# Fitting two helices to an acidic biotin attachment protein

How do you grip a surface that is both charged and greasy? Our target, a biotin attachment protein from Actinomycetes, mixes acidic and hydrophobic side chains across its strands and loops. Carboxylates prefer water unless offered a good partner, while hydrophobic groups prefer to be covered. A binder has to accommodate both at close quarters.

Target sequence: MTDVLFPQMSDRPDATGVIVTWFVQSGETVAEDALIAEVALDKVDAEVLAPASGVITLVAAEDQEVPLGSVIATIA

The starting design is a 73-residue minibinder with two helices, rich in lysine and arginine. The model cannot place it on the target with confidence.

Starting sequence: SEKRKYLRKLKRQLKRFRRIRYRYRKKYKKLLRKIMNGGDIPLFFMYRNHYRKVMKRINKKISKLERLIKRAQ

Backbone model:
Amino acid sequence: MTDVLFPQMSDRPDATGVIVTWFVQSGETVAEDALIAEVALDKVDAEVLAPASGVITLVAAEDQEVPLGSVIATIA
Amino acid sequence: SEKRKYLRKLKRQLKRFRRIRYRYRKKYKKLLRKIMNGGDIPLFFMYRNHYRKVMKRINKKISKLERLIKRAQ
Repeated sequence: MTDVLFPQMSDRPDATGVIVTWFVQSGETVAEDALIAEVALDKVDAEVLAPASGVITLVAAEDQEVPLGSVIATIA
Repeated sequence: SEKRKYLRKLKRQLKRFRRIRYRYRKKYKKLLRKIMNGGDIPLFFMYRNHYRKVMKRINKKISKLERLIKRAQ
């Protein structure tokens, strides 16, 4: 089981970002490096790629504020 | 002024999604070449089907933003 983490987009320890768009649904099989989400913090955005192949389960929702480094999805 | 702020927000969002579309299209082309060199047919179709799904969602968001901008002008 592999955790998908919100990327480190700031040096601030209390920074939070948001999930802008999920491109996949819970229960879907994803391949490593597939584009699964777009995220944002302040004026910066980033693409999230699957760190492993497997079945993804979403933890964070679109528009949810989440801390940097938090688990936003799992792949098993 | 409120209309101008609203339009700026919409145009910024449209630029963001167009940038995502451009970057993902480039990444997909590189990934597809790697898969084709390996000859893995099922993997090729898995990535192609995922790419089509993601692009459909991105294009839908872009079309919605284009309509909102047209309406607000």

All structures and binding outcomes here are computed predictions, not measurements. In each round, a script edits the best design so far, and the variant is compared with that design.

## Round 1: V54L

With V54L in the binder's second helix, the target is predicted to be engaged about as well as before. The longer leucine settles against target F23 and L35, a chemically natural match, where the starting design has no reliable placement. That brings no clear advantage, so valine stays.

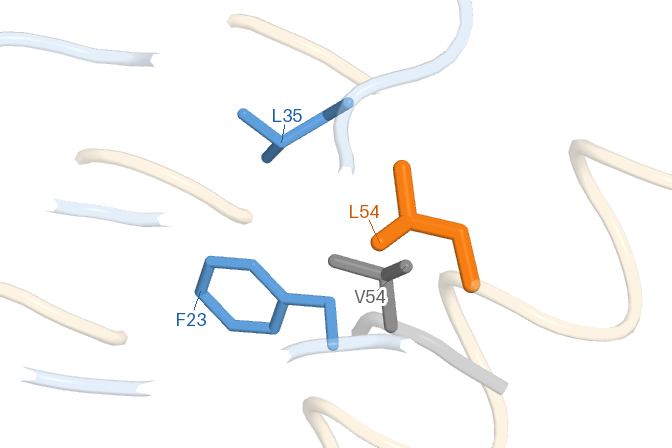
V54L beside target F23 and L35, with the old side chain in gray, the new one in orange and target residues in blue. Throughout, dashed lines are the polar contacts of just the one model drawn; the text follows the consensus of the predictions, so the two can differ.

## Round 2: K27R

We try K27R in the first helix, and modelled binding holds steady. Arginine keeps lysine's positive charge and spreads it over a broader group. Neither version docks convincingly, and the edit is set aside.

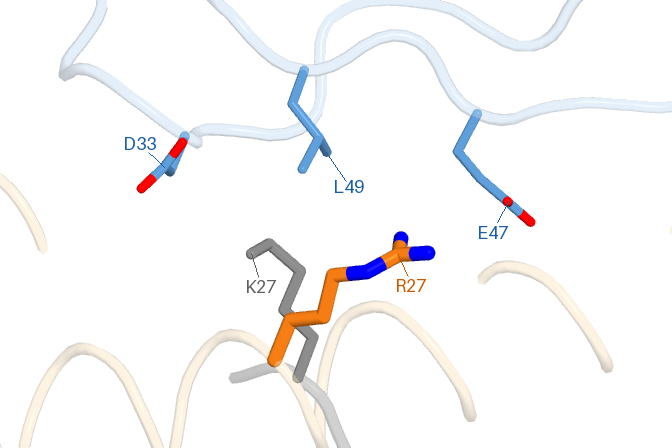
K27R with target D33, E47 and L49.

## Round 3: K27F

For binding to the target, K27F is predicted to be harmful. A flexible cation becomes an aromatic ring. Losing a positive charge may matter against an acidic target, but there are no trustworthy contacts to confirm that. Lysine stays.

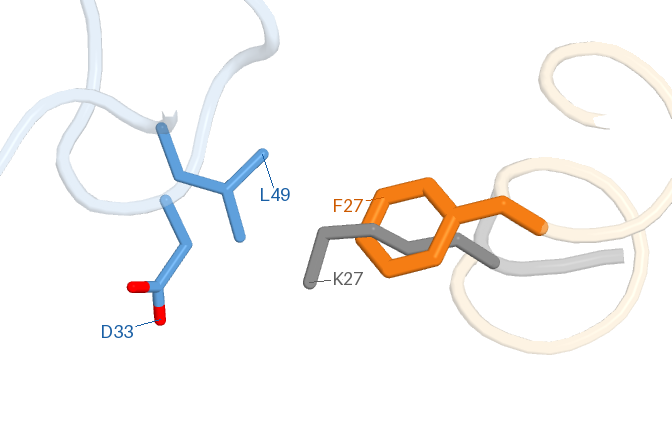
K27F with target D33 and L49.

## Round 4: R19Q, Y24F, K61Y

The R19Q, Y24F, K61Y variant, modelled with the target, is seemingly a weaker binder. It removes a positive charge from each helix and the hydroxyl from binder position 24. The pose remains uncertain and explains nothing, and the set is dropped.

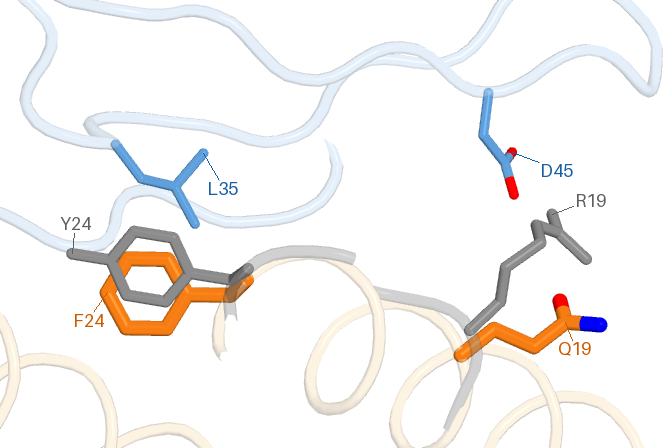
Y24F and R19Q with target L35 and D45.

## Round 5: R16I, I20K, H50F

With R16I, I20K and H50F in place, predicted engagement is worse than for the starting design. Charged and hydrophobic side chains trade places along the first helix, while the second gains a nonpolar ring. We still have no dependable pose and cannot assign blame. None is kept.

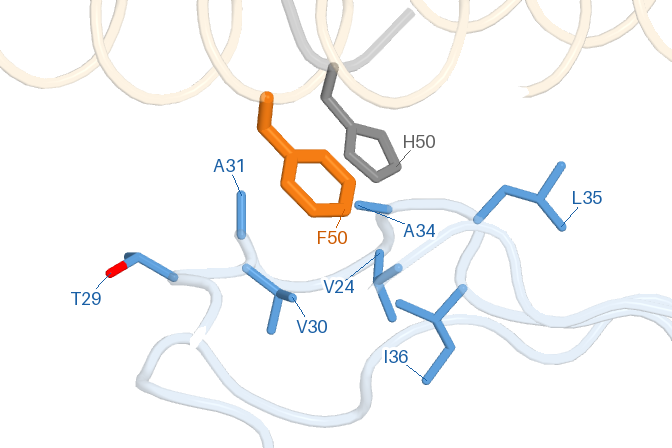
H50F among target T29, V30, A31, A34 and L35.

## Round 6: R16W, R23Y, Y24W

Next come R16W, R23Y and Y24W, and binding drops, according to the model. The first helix gains aromatic bulk at the cost of two arginines. Large rings can bury plenty of surface, but no convincing docking emerges here, so the starting design stands.

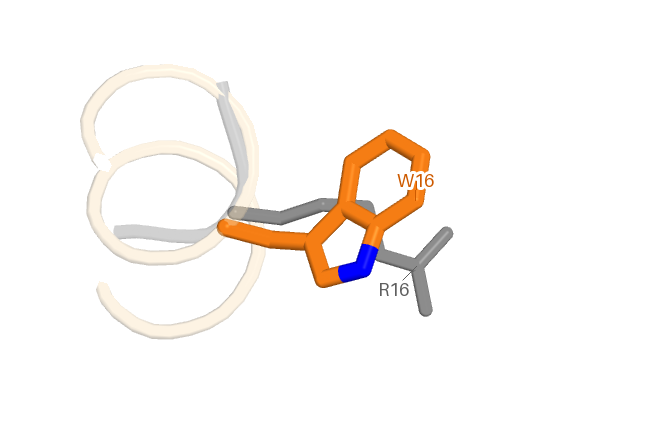
R16W, with the old binder laid onto the new pose and no target residue close enough to draw.

## Round 7: Q13R

Q13R is predicted to benefit binding. The design now has a credible pose, although the new arginine in the first helix only grazes target V20. So little contact hardly explains the gain, which may instead reflect general attraction to an acidic surface. This becomes the best design so far.

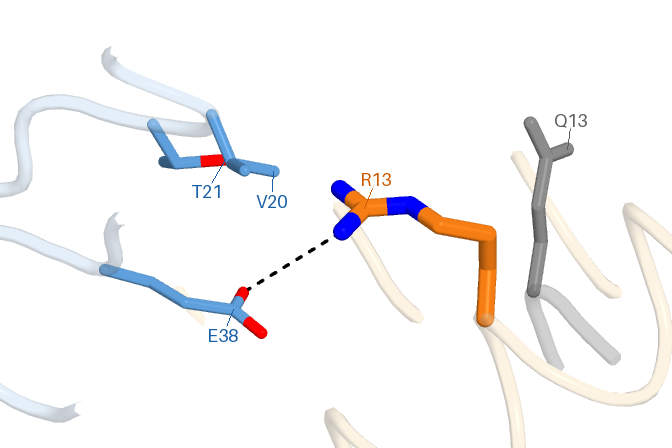
Q13R with target V20, T21 and E38.

## Round 8: I20E, K27R, M46E

In the modelled complex, the I20E, K27R, M46E variant looks like a much weaker binder. Beforehand, binder I20 rests against target E38 and E47, while binder K27 and M46 brush target L49 and A31, respectively. Afterwards, the pose is unreliable. A glutamate facing target glutamates plausibly causes repulsion, though the edits are not tested separately here. All are discarded.

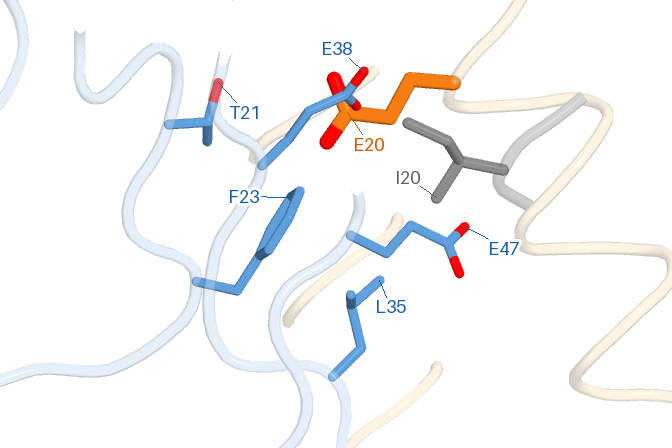
I20E with target F23, L35, E38 and E47.

## Round 9: F17V, Y24F, M46K

With F17V, Y24F and M46K, the target is predicted to be engaged less well. In the best design so far, binder F17 lies against target T21 and F23, Y24 against L35, and M46 just reaches A31. The variant has no clear placement. Shrinking the ring at 17 could cost hydrophobic contact, but the lost hydroxyl or added charge could also be responsible. We keep none of them.

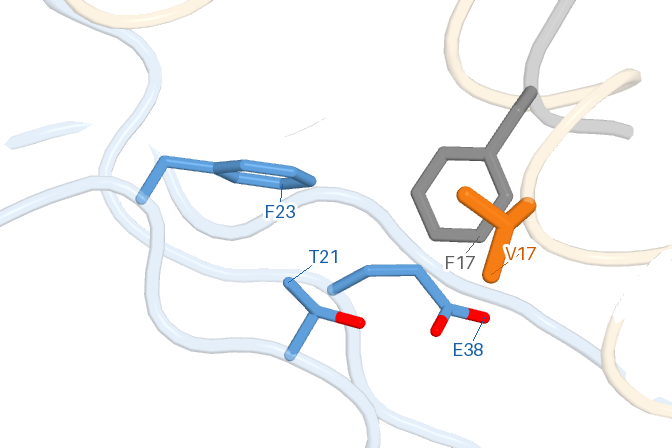
F17V with target T21, F23 and E38.

## Round 10: K27R

We try K27R again, now alongside R13, and computed binding is essentially unchanged. Arginine packs against target L49, which lysine only skims, and binder R13 gains a hydrogen bond to target T21. These extra contacts yield no clear improvement, so lysine remains.

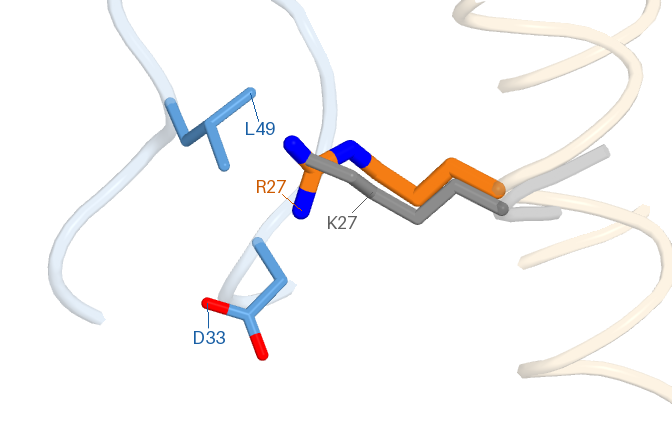
K27R with target D33 and L49.

## Round 11: H50R

For predicted binding, H50R is very harmful. The histidine, in the second helix, sits against target V30 and A34, and with arginine the model loses confidence in the pose. A long, charged side chain probably fits poorly against these small nonpolar residues, however acidic the target is overall. The edit is rejected.

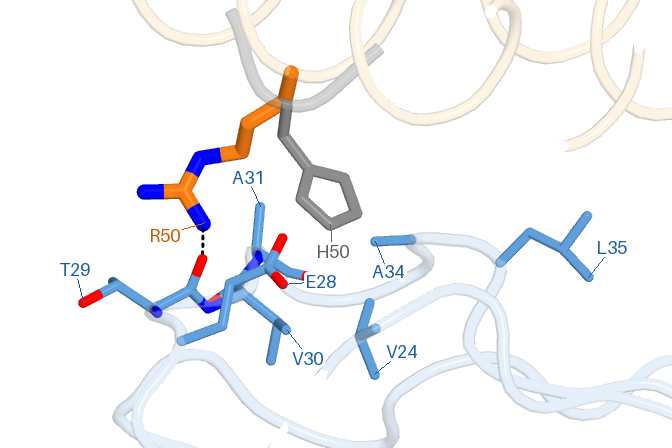
H50R with target E28, T29, V30, A31 and A34.

## Round 12: R19I, H50T, K61H

The R19I, H50T, K61H variant appears to be a stronger binder in the model. Binder T50 keeps histidine's contact with target V30, gives up A34, and hydrogen-bonds to the backbone of T29 and A31. Binder position 61 touches target T21 both before and after, while position 19 has no consistent contact either way. Elsewhere, binder M46 gains packing on target T29 and R57 on Q25, while I20 loses E38.

Threonine is a tempting explanation, since its small side chain offers both a methyl for packing and a hydroxyl for bonding. The edits arrive together, however, so the credit is shared, and all three carry forward.

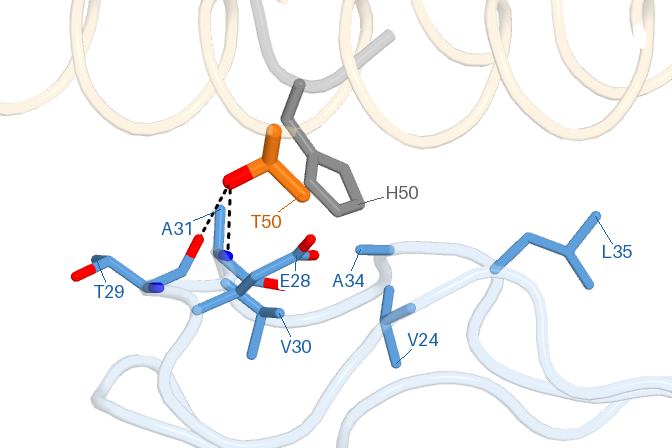
H50T with target T29, V30, A31 and A34.

## Round 13: Y47Q

With Y47Q in the second helix, predicted engagement is far better. Glutamine retains tyrosine's packing on target A31 and its hydrogen bond to the backbone of E32, but no longer packs against E32. Across the interface, binder I20 gains contact with target F23 and E38, and K27 with L49. Binder T50 loses its bond to target T29, and R57 leaves V24.

The slimmer side chain may let both helices seat more comfortably while preserving the backbone bond. We keep Q47.

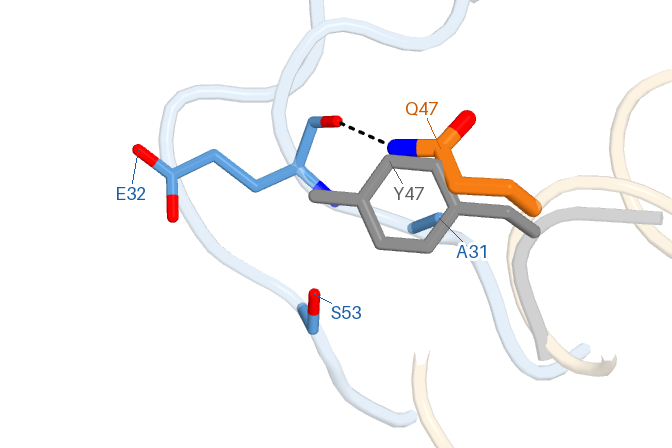
Y47Q with target A31, E32 and S53.

## Round 14: Y24N, K27R, M46L

We try Y24N, K27R and M46L together, and modelled binding rises. Binder N24 still touches target L35 but gives up tyrosine's contact with A34. R27 keeps target L49, leaves D33 and forms a salt bridge with E47, while binder R16 loses its own bridge to E47. L46 covers target T29, V30 and A31, just as methionine does.

K27R alone makes no clear difference in earlier designs, so the gain may depend on its new neighbors or come from the other edits. The whole set joins the best design so far.

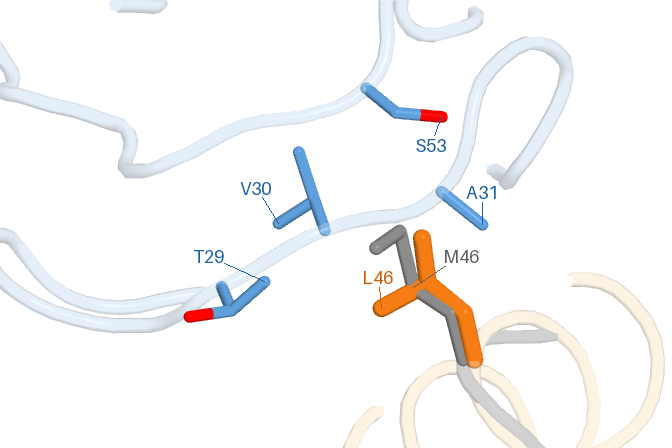
M46L with target T29, V30, A31 and S53.

## Round 15: I20K

I20K is predicted to be highly detrimental to binding. Isoleucine packs against target F23 and E38. Lysine abandons F23 and forms salt bridges with E38 and E47, while binder R16 loses packing on target D45 and V54 on L35.

Exposed salt bridges compete with water, and these apparently cannot repay the lost packing. Every variant with a charge at binder position 20 has fared worse, which suggests a need for a hydrophobic side chain. Isoleucine stays.

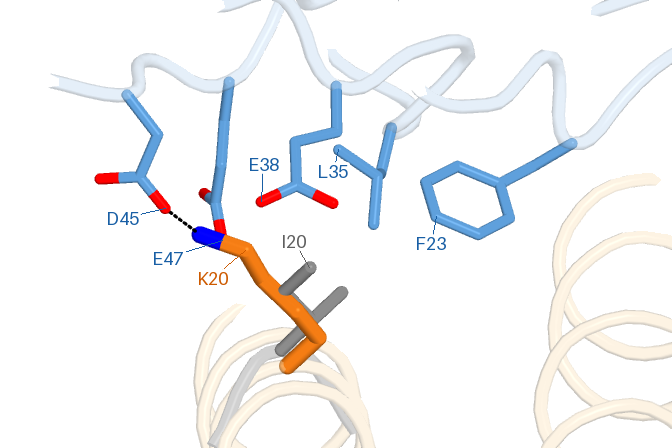
I20K with target F23, L35, E38, D45 and E47.

## Round 16: L46I, Q47M, R57Y

Modelled against the target, the L46I, Q47M, R57Y variant seems a far weaker binder, and it has no dependable pose. Before the edits, binder L46 covers target T29 through A31, Q47 bonds to the E32 backbone, and R57 lies against F23 and Q25. Methionine lacks glutamine's hydrogen-bonding amide, isoleucine branches closer to the helix, and tyrosine is rigid and uncharged. Any of these could matter, and all are dropped.

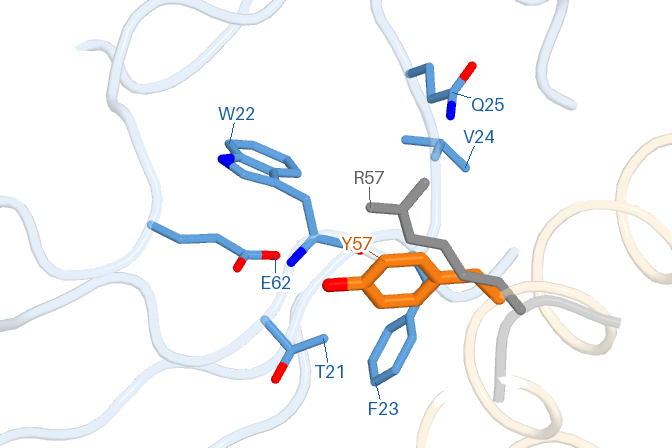
R57Y with target F23, V24 and Q25, the variant laid onto the earlier design's pose.

## Round 17: N24V, R27I, T50L

With N24V, R27I and T50L, the target is predicted to be engaged far less well, and the docking becomes uncertain. Hydrophobic side chains replace binder N24 beside target L35, R27 with its salt bridge to E47, and T50 with its bond to the A31 backbone. The loss of those polar partners is a plausible cause, though no edit is isolated. The set is discarded.

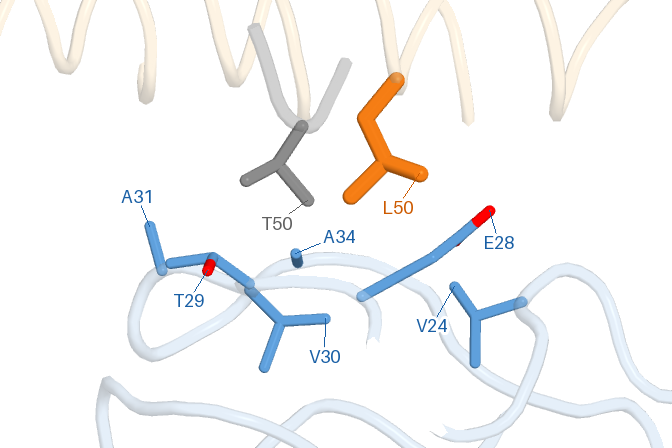
T50L with target T29, V30, A31 and A34.

## Round 18: F17L, R52N, K53R

We try F17L, R52N and K53R, and computed binding stays about level. Binder L17 keeps target F23 but loses T21, to which binder R13 now hydrogen-bonds. R53 preserves lysine's bond to the target T29 backbone and adds a salt bridge with E28. Position 52 makes no lasting contact in either form. Gains and losses may cancel, and the edits are not adopted.

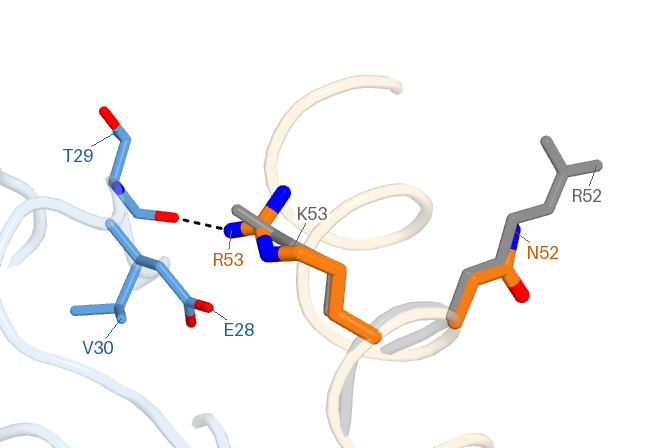
K53R and R52N with target E28, T29 and V30.

## What this target wants

The best design overall comes from round 14 and carries Q13R, R19I, Y24N, K27R, M46L, Y47Q, H50T and K61H. It is predicted to bind far better than the start, with a confidently modelled interface.

Final sequence: SEKRKYLRKLKRRLKRFRIIRYRNRKRYKKLLRKIMNGGDIPLFFLQRNTYRKVMKRINKHISKLERLIKRAQ

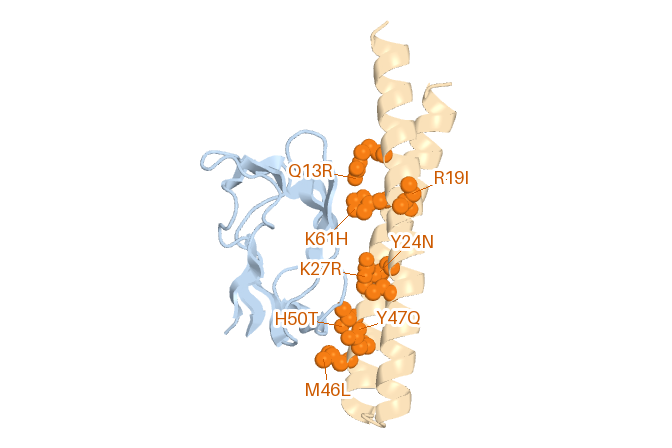
The final complex, with the target in pale blue, the binder in pale orange and side chains that differ from the start as orange spheres.

The predictions favor a hydrophobic core around target F23 and L35. Binder F17, I20, V54, R57 and I58 all contact F23, with V54 and N24 against L35 and H61 nearby on T21. Leucine appears tolerated at binder positions 17 and 54.

Around that core, they favor long cations facing the target's acids: binder R16 pairs with E38 and D45, and R23 and R27 with E47. Arginine at 13 also helps, for reasons the contacts leave unclear.

Along target T29 to E32, the model prefers modestly sized side chains and bonds to the backbone. Binder L46 supplies packing, Q47 bonds to E32, T50 to A31 and K53 to T29.

The predictions argue against a charge at binder position 20, a long cation at 50 and tyrosine's bulk at 47. Less certainly, they also disfavor trading the polar contacts at 27, 47 and 50 for hydrophobic ones. Even on this acidic target, a new salt bridge looks like a poor exchange for core packing.